Engineer: The target is a zinc/iron-chelating domain-containing protein from a Flavobacteriales bacterium: MSDSSNICLSCMLCCNGTTIGFIQLEEQEILRVREILEIEEEQGNGFVLQPCKKLACNGCTIYDQRPSQCAKFECELLLSIKDKSITIPSAILIVEDVKRKKRAIEIMIQKEKIKLSSKSFYFKAFELRKSMLKTPHPNNQLKIIISKLEELNLIVTNNFGISF

The starting design is a 63-residue minibinder: NLERIFIRLVAAAKKYKDNDERTARFAARYYSFYDDDFDEDDFNYIVKPFLEFIDFFFKRRNR

Backbone model:
């Protein structure tokens, strides 16, 4: 059974920057990947920021040319499917719940006109926390956004093994 | 520019080739030196979770 690749193509939460904010490149693949993705370079290290520009509505468009970390990384949800701790329908429900809760938070951010400079939801979560800390009298809507963000983070941590 | 800060912290941690407490504290001080908007609350709520992330993501989940 290769059901794990099917769930990742529909899940897209890593590639779209929800559960992770970037990947790191191996040194030997930097030149190759530079030809297909925009790379951030720091101290001789290469990184690709999410959301990935090669992600389309039906998944990764460079699947066979993926950077090493993309090809090797297996989140806890994927591992749970492979060891049969969870069924694929149940995993799909978890993914859809995450997407629904993320969308609700994004709508609240837009409605409150909160300015966030990050492109990925992963890093937007860190910006929101910083905004809460720096606001001496946060309004009720910011408090609600943070509360919903932490609820989502718990679901993501418990099911995907990744925290933001 | 949290993406750039996190990339810089990862690069610094990788330069020292482990994630021990001294390396993490050095990376955090490096970030606070170059960002005037960074303070003690930022360290506790952003940098500490990020350091847990790099330990978790790069050392425990990359096989």
């Amino acid at each position: 059974m290769s059901d794990s690749s099917n769930i990742c193509l529909s899940c897209m939460l890593c590639c779209n920057g929800t559960t992770i904010g970037f990947i790191q490149l191996e040194e030997q693949e930097i030149l190759r990947v530079r030809e297909i993705l925009e790379i951030e370079e720091e101290q001789g290290n290469g990184f690709v920021l999410q959301p990935c520009k090669k992600l389309a509505c039906n998944g990764c468009t460079i699947y066979d040319q993926r950077p090493s970390q993309c090809a090797k990384f297996e989140c806890e949800l994927l591992l749970s499917i492979k060891d049969k701790s969870i069924t694929i329908p149940s995993a799909i429900l978890i993914v859809e719940d995450v997407k629904r809760k993320k969308r609700a938070i994004e709508i609240m951010i837009q409605k409150e006109k909160i300015k966030l400079s990050s492109k990925s939801f992963y890093f937007k979560a860190f910006e929101l926390r910083k905004s809460m800390l720096k606001t001496p009298h946060p309004n009720n809507q910011l408090k609600i956004i943070i509360s919903k963000l932490e609820e989502l983070n718990l679901i993501v941590t418990n099911n995907f093994g990744i925290s933001f | 520019n949290l993406e750039r800060i996190f990339i810089r912290l990862v690069a610094a941690a990788k330069k020292y080739k482990d994630n021990d407490e001294r390396t993490a504290r050095f990376a955090a001080r490096y970030y606070s030196f170059y960002d005037d908007d960074f303070d003690e609350d930022d360290f506790n709520y952003i940098v500490k979770p990020f350091l847990e992330f790099i330990d978790f993501f790069f050392k425990r989940r990359n096989r």

How does it sit?

Analyst: All structures and binding outcomes here come from computed models rather than measurements. On binder helix 1, Leu2 and Phe6 meet target Phe126, while Ile7 and Val10 meet target Phe47. On helix 3, Phe53 rests against target Phe22 and Tyr122.

Engineer: Each trial is compared with the best design so far. Do the binder substitutions Glu3→Met, Arg8→Glu, Ala12→Glu and Asp37→Gln weaken or strengthen binding?

Analyst: They are predicted to weaken it. Arg8 originally pairs with target Glu42, so reversing its charge may cause repulsion, but the variant's placement is uncertain.

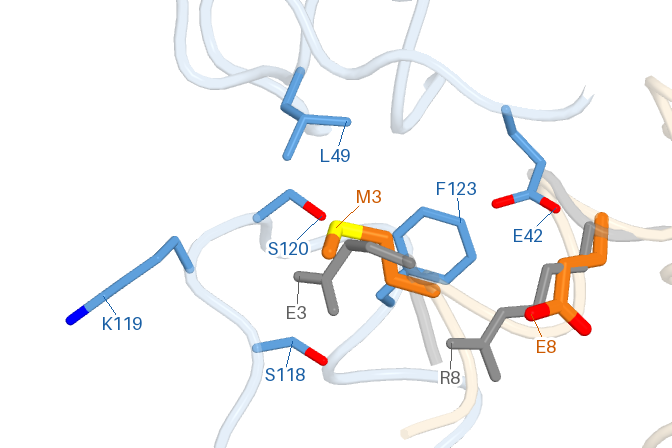
Glu3→Met and Arg8→Glu near target Glu42 and Phe123, with old side chains gray, new ones orange and target residues blue. These views use one predicted model apiece and draw its polar contacts as dashes; the text counts only contacts that most of the models share.

Engineer: Do Arg4→Ala and Asp37→Glu reduce affinity?

Analyst: No, predicted affinity stays about level. Arg4 gives up only a glancing contact with target Glu40. Loop residue 37 loses its backbone hydrogen bond to target Lys134, perhaps offset by a salt bridge from Asp42 to target Lys130. Neither substitution is kept.

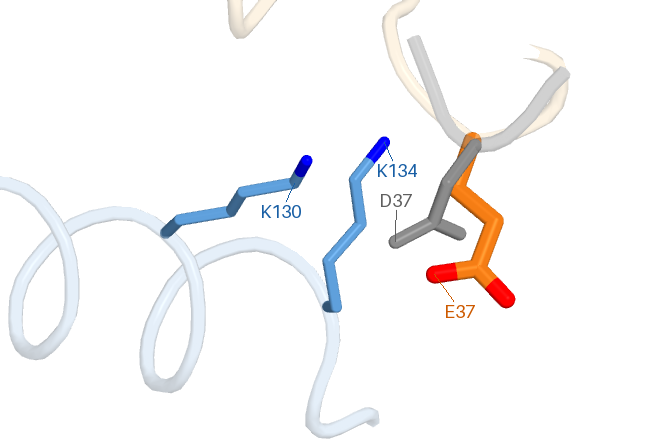
Asp37→Glu beside target Lys130 and Lys134.

Engineer: Consider Ala11→Val, Phe38→Leu, Ile46→Tyr and Phe56→Tyr. Do they raise, lower or preserve binding?

Analyst: They raise predicted binding and are carried forward. Val11 additionally reaches target Asn45 and Phe47, Tyr46 target Phe126, and Tyr56 target Phe73, while Leu38 makes no lasting contact. Broader packing probably helps, though the credit cannot be divided.

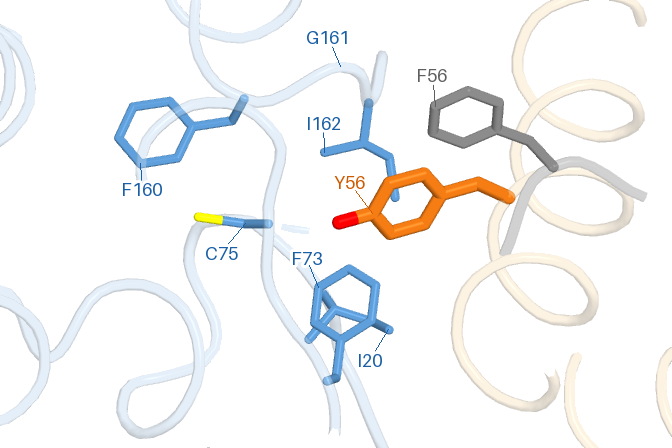
Phe56→Tyr near target Phe73, Gly161 and Ile162.

Engineer: Might a variant with Phe53→Leu and Arg60→Gln bind more poorly?

Analyst: Yes, poorer binding is expected. Phe53 sits among target Phe22, Tyr122 and Phe123, and Arg60 against target Ile20, Gln69 and Phe73. Leucine may underfill the aromatic patch, though no reliable structure shows this.

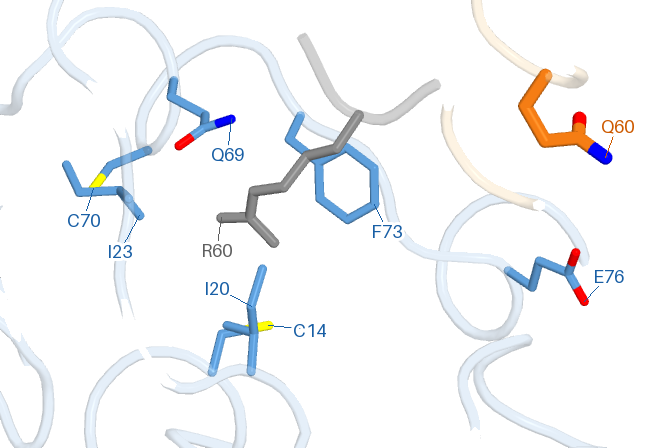
Arg60→Gln, overlaid on the earlier pose, near target Ile20, Gln69 and Phe73.

Engineer: Do Val10→His and Arg61→Tyr leave binding intact?

Analyst: No, they impair predicted binding. The new contacts are unclear, but polar histidine may suit target Phe22 and Phe47 poorly, and tyrosine cannot reproduce Arg61's salt bridge to target Glu26.

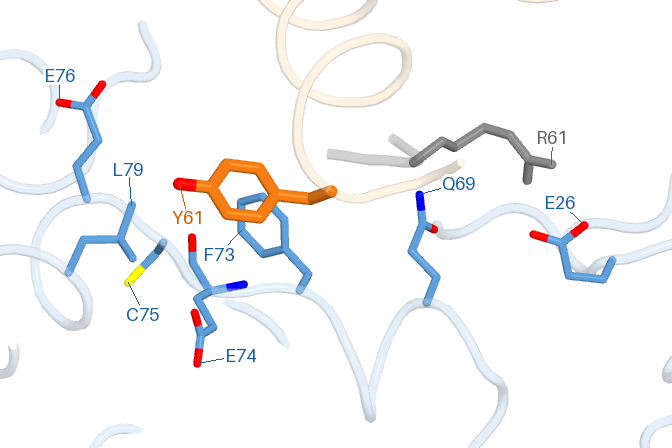
Arg61→Tyr, overlaid on the earlier pose, near target Glu26 and Phe73.

Engineer: Glu3→Arg and Arg8→Lys would impair recognition of the target. True?

Analyst: True, as modelled. Glu3 hydrogen-bonds to the target backbone at Lys119 and Ser120, which arginine may not manage. Lysine retains the charge suited to target Glu42. Without a dependable pose, the cause stays open.

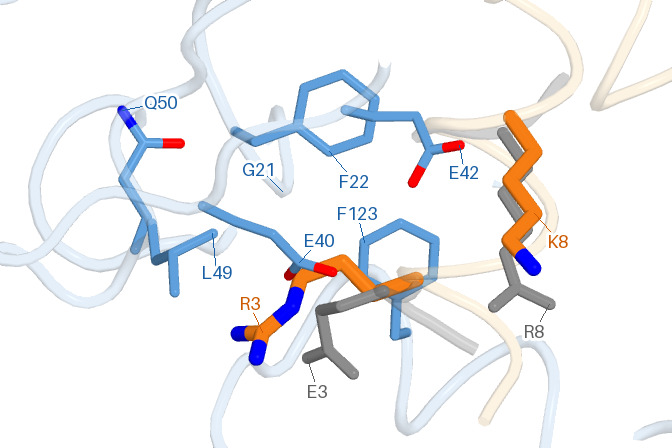
Glu3→Arg and Arg8→Lys near target Glu42, Leu49 and Phe123.

Engineer: Do Leu2→Asn, Phe6→Leu, Ile7→Val and Phe53→Trp weaken or strengthen binding?

Analyst: They weaken predicted binding greatly. Each original residue touches target Phe22, Phe123 or both. Reshaping them together may spoil the hydrophobic fit, though the variant cannot be placed reliably.

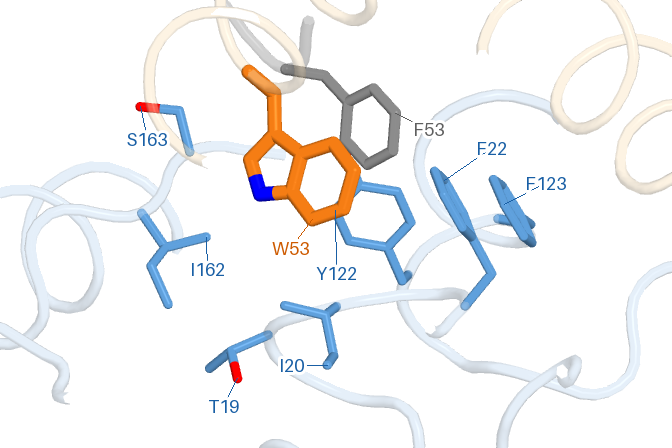
Phe53→Trp near target Phe22, Tyr122 and Phe123.

Engineer: Do Glu3→Val, Val10→Leu, Asp35→Met and Arg63→Tyr reduce affinity?

Analyst: Yes, predicted affinity falls sharply. The geometry is unresolved, but leucine may crowd target Phe22 and Phe47, and valine lacks Glu3's hydrogen-bonding side chain.

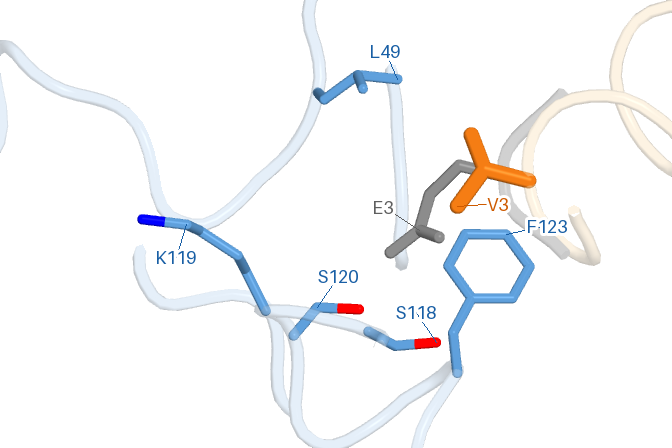
Glu3→Val near target Leu49, Lys119 and Ser120.

Engineer: Consider Arg8→Lys, Asp42→Ile and Pro49→Gln. Is binding raised, lowered or preserved?

Analyst: Raised, by prediction, so all three stay. The contacts explain little: Lys8 still meets target Glu42, without the salt bridge, Ile42 grazes target Leu133 and Lys134, and Gln49 still meets target Phe126. Removing proline may steady helix 3.

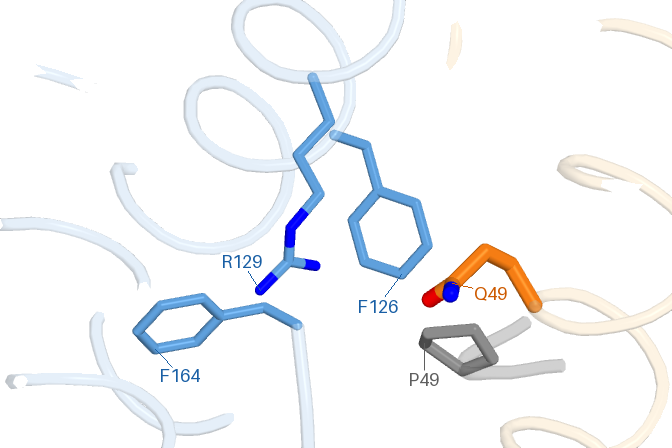
Pro49→Gln near target Phe126, Arg129 and Phe164.

Engineer: Might Tyr45→Leu, Phe57→Met and Arg60→Gln give poorer binding?

Analyst: No, better binding is expected, and they are kept. Leu45 adds target Phe126, Arg129 and Lys130 to its contacts, Met57 gains a backbone hydrogen bond to target Gln24, and residue 60 shifts from target Phe73 to Gln69. Helix 3 may be seated better.

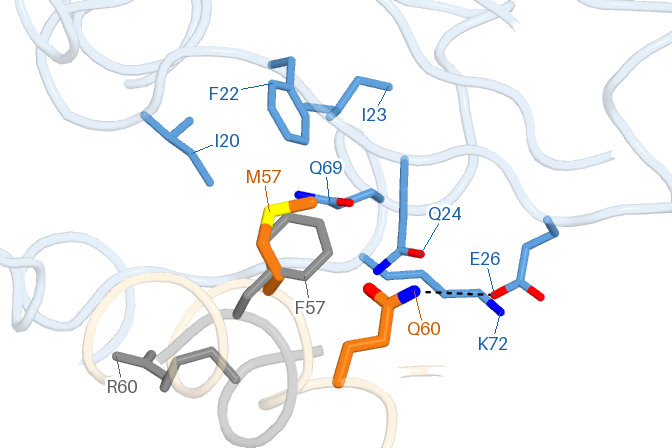
Phe57→Met and Arg60→Gln near target Phe22, Gln24 and Gln69.

Engineer: Do Val10→Phe, Asp37→Ser and Ile54→Val leave binding intact?

Analyst: No, modelled binding suffers badly. Residue 10 trades target Phe22 for Gln24, and Met57 loses its hold on that glutamine, suggesting the ring displaces it. Ser37 gains target Lys134, while residue 54 stays off the interface.

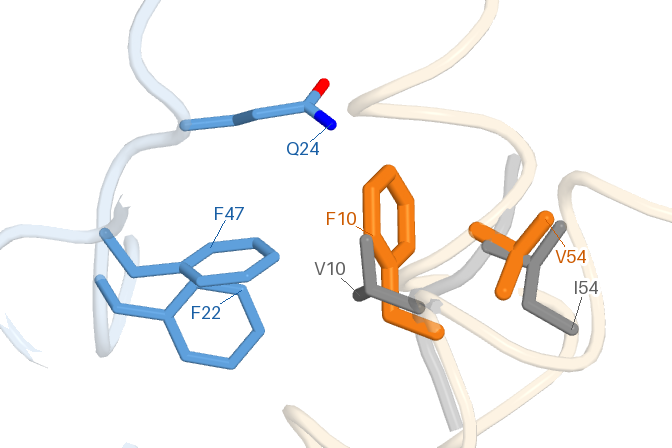
Val10→Phe and Ile54→Val with target Phe22, Gln24 and Phe47.

Engineer: Glu3→Pro and Met57→Phe would impair recognition. True?

Analyst: Not true; predicted recognition improves, and both are adopted. Pro3 keeps contact with target Leu49 and Phe123, and proline often suits a helix's first turn. The restored Phe57 touches less than methionine did, but Lys8 gains a salt bridge to target Glu42 and Tyr31 a hydrogen bond to target Phe126's backbone, which may help.

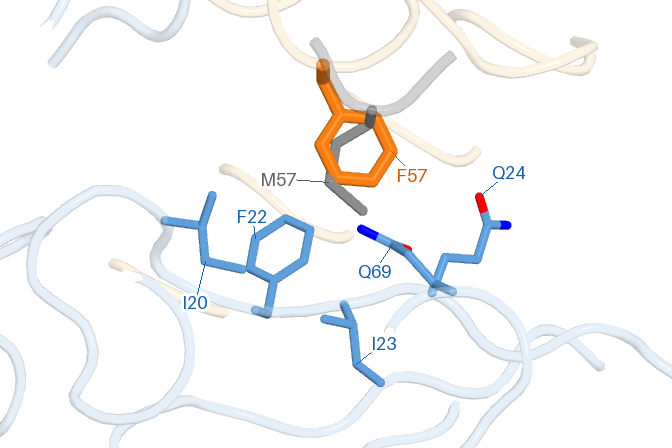
Met57→Phe near target Phe22 and Gln24.

Engineer: Do Arg4→Lys, Phe6→Leu, Lys14→Leu and Ile42→Arg weaken or strengthen binding?

Analyst: Neither; predicted binding is steady, and none is kept. Leu6 retains target Phe22, Phe123 and Phe126. Residue 4 loses salt bridges to target Glu40 and Glu42, perhaps balanced by Arg42 settling against target Leu133 and Lys134.

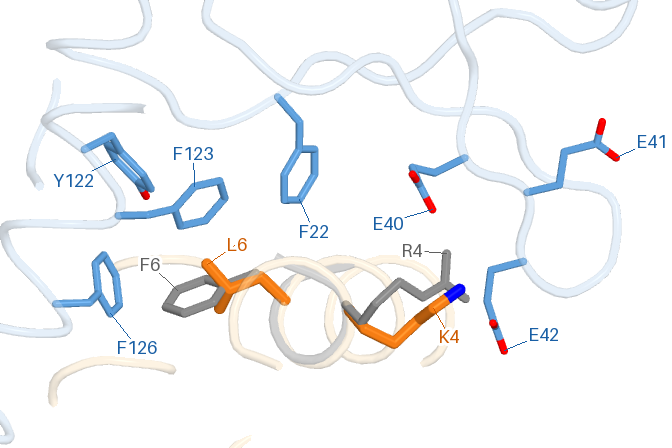
Phe6→Leu and Arg4→Lys near target Phe22, Glu40 and Phe123.

Engineer: Do Val10→Phe, Lys14→Gln and Glu52→Tyr reduce affinity?

Analyst: Yes, a large drop is predicted. Phe10 again leaves target Phe22, and Tyr31 loses its hydrogen bonds to the target. Gln14 bonding to target Gln24 and Tyr52 reaching target Ser163 and Phe164 apparently cannot compensate.

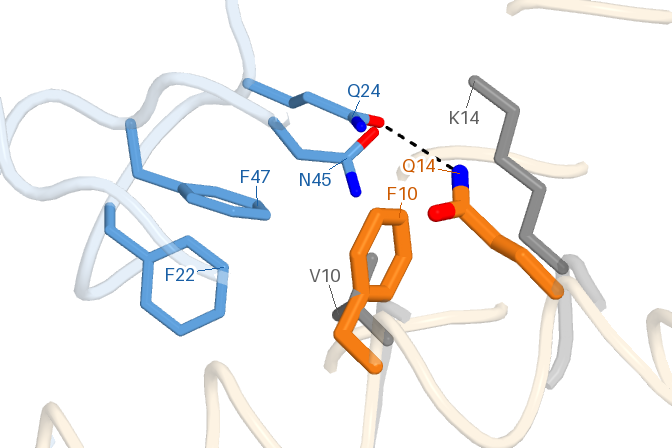
Val10→Phe and Lys14→Gln near target Phe22, Gln24 and Phe47.

Engineer: Consider Arg25→Ala, Glu52→Tyr and Lys59→Glu. Do they raise, lower or preserve binding?

Analyst: They lower it steeply in the model. Reversing the charge at loop residue 59 removes a salt bridge to target Glu76, a plausible cause, though Arg4 and Tyr31 also lose polar contacts. Tyr52 reaches target Ser163, and residue 25 remains outside the interface.

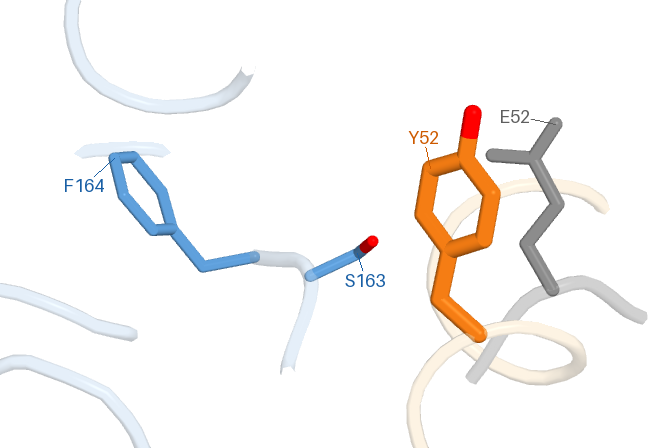
Glu52→Tyr beside target Ser163 and Phe164.

Engineer: Might a variant with Leu2→Ser, Val10→Asn and Arg61→Tyr bind more poorly?

Analyst: Yes, much poorer binding is expected. Asn10 hydrogen-bonds to target Gln24 but holds a polar group against target Phe22 and Phe47, probably at a cost. Residue 2 also leaves target Phe123, and residue 61 leaves target Phe73.

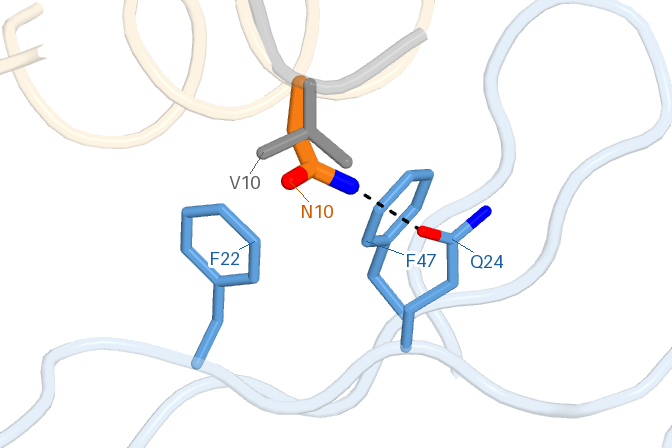
Val10→Asn near target Phe22, Gln24 and Phe47.

Engineer: Do Val10→Phe, Lys14→Gln, Val47→Ile and Gln49→Arg leave binding intact?

Analyst: No, they severely impair predicted binding. Here Phe10 keeps target Phe22, but Phe6 loses it, possibly through crowding. Arg49 bonds to target Phe164's backbone, yet lies close to target Arg129, which may repel it.

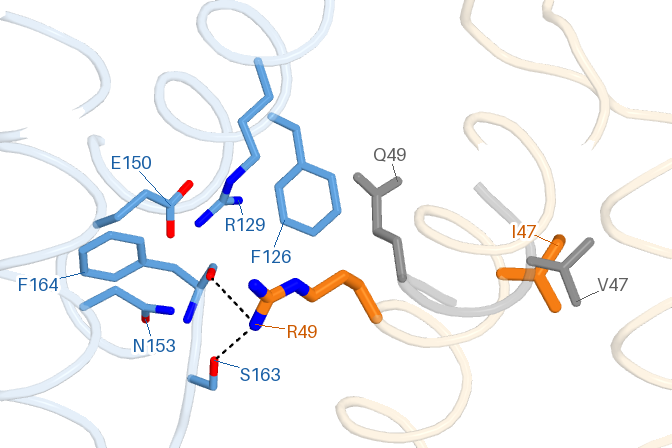
Gln49→Arg and Val47→Ile with target Phe126, Arg129 and Phe164.

Engineer: Leu2→Tyr, Phe6→His and Ile7→Leu would impair recognition. True?

Analyst: True, and the predicted loss is large. The original residues together cover target Phe22, Phe47 and Phe123. Histidine may be too polar there, although no trustworthy pose supports that inference.

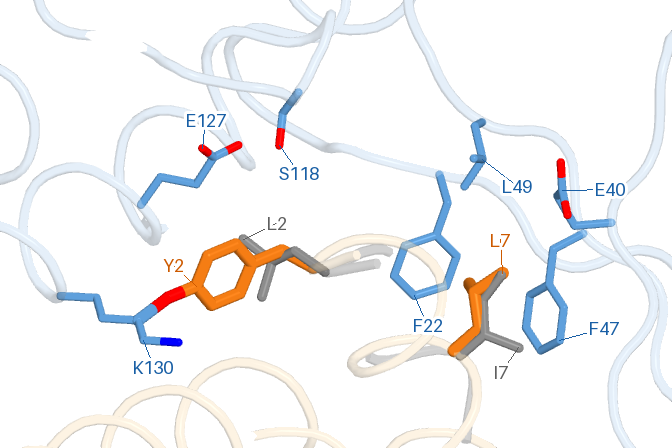
Ile7→Leu and Leu2→Tyr near target Phe22, Phe47 and Glu127.

Engineer: Which design is best overall?

Analyst: The one from the trial introducing Glu3→Pro and Met57→Phe: NLPRIFIKLVVAAKKYKDNDERTARFAARYYSFYDDDLDEDIFNLYVKQFLEFIDYFFKQRNR

It differs from the start at Pro3, Lys8, Val11, Leu38, Ile42, Leu45, Tyr46, Gln49, Tyr56 and Gln60. It is predicted to bind far better, with a confidently modelled interface.

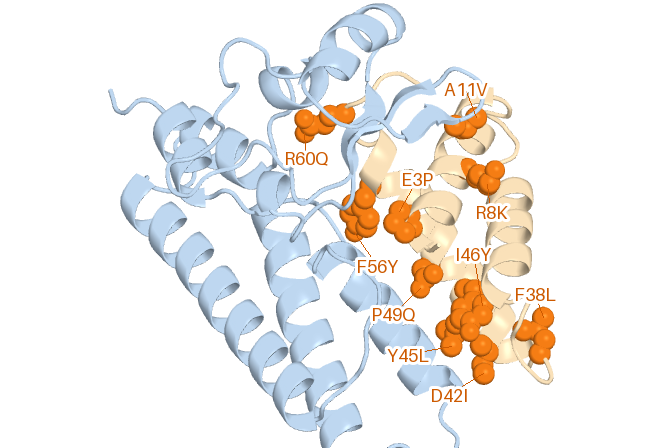
The final complex, with the target pale blue, the binder pale orange and side chains changed from the start as orange spheres.

Engineer: What does this target want from a binder?

Analyst: The predictions favor hydrophobic side chains at binder positions 2, 6, 7, 10, 11 and 53, covering target Phe22, Phe47, Tyr122, Phe123 and Phe126. Position 10 appears to prefer compact valine: every variant with something larger or more polar fares worse, although each carries other substitutions. Position 53 seems best as phenylalanine, while position 6 can accept leucine in one setting.

Around that core, they favor proline at 3, neutral glutamine at 49, and packing from Leu45, Tyr46, Tyr56 and Phe57. They also favor keeping Tyr31's hydrogen bonds, positive residues at 4 and 8 facing target Glu40 and Glu42, and Lys59 facing target Glu76. They argue against reversing those charges, placing a positive charge beside target Arg129, or adding peripheral contacts at the core's expense.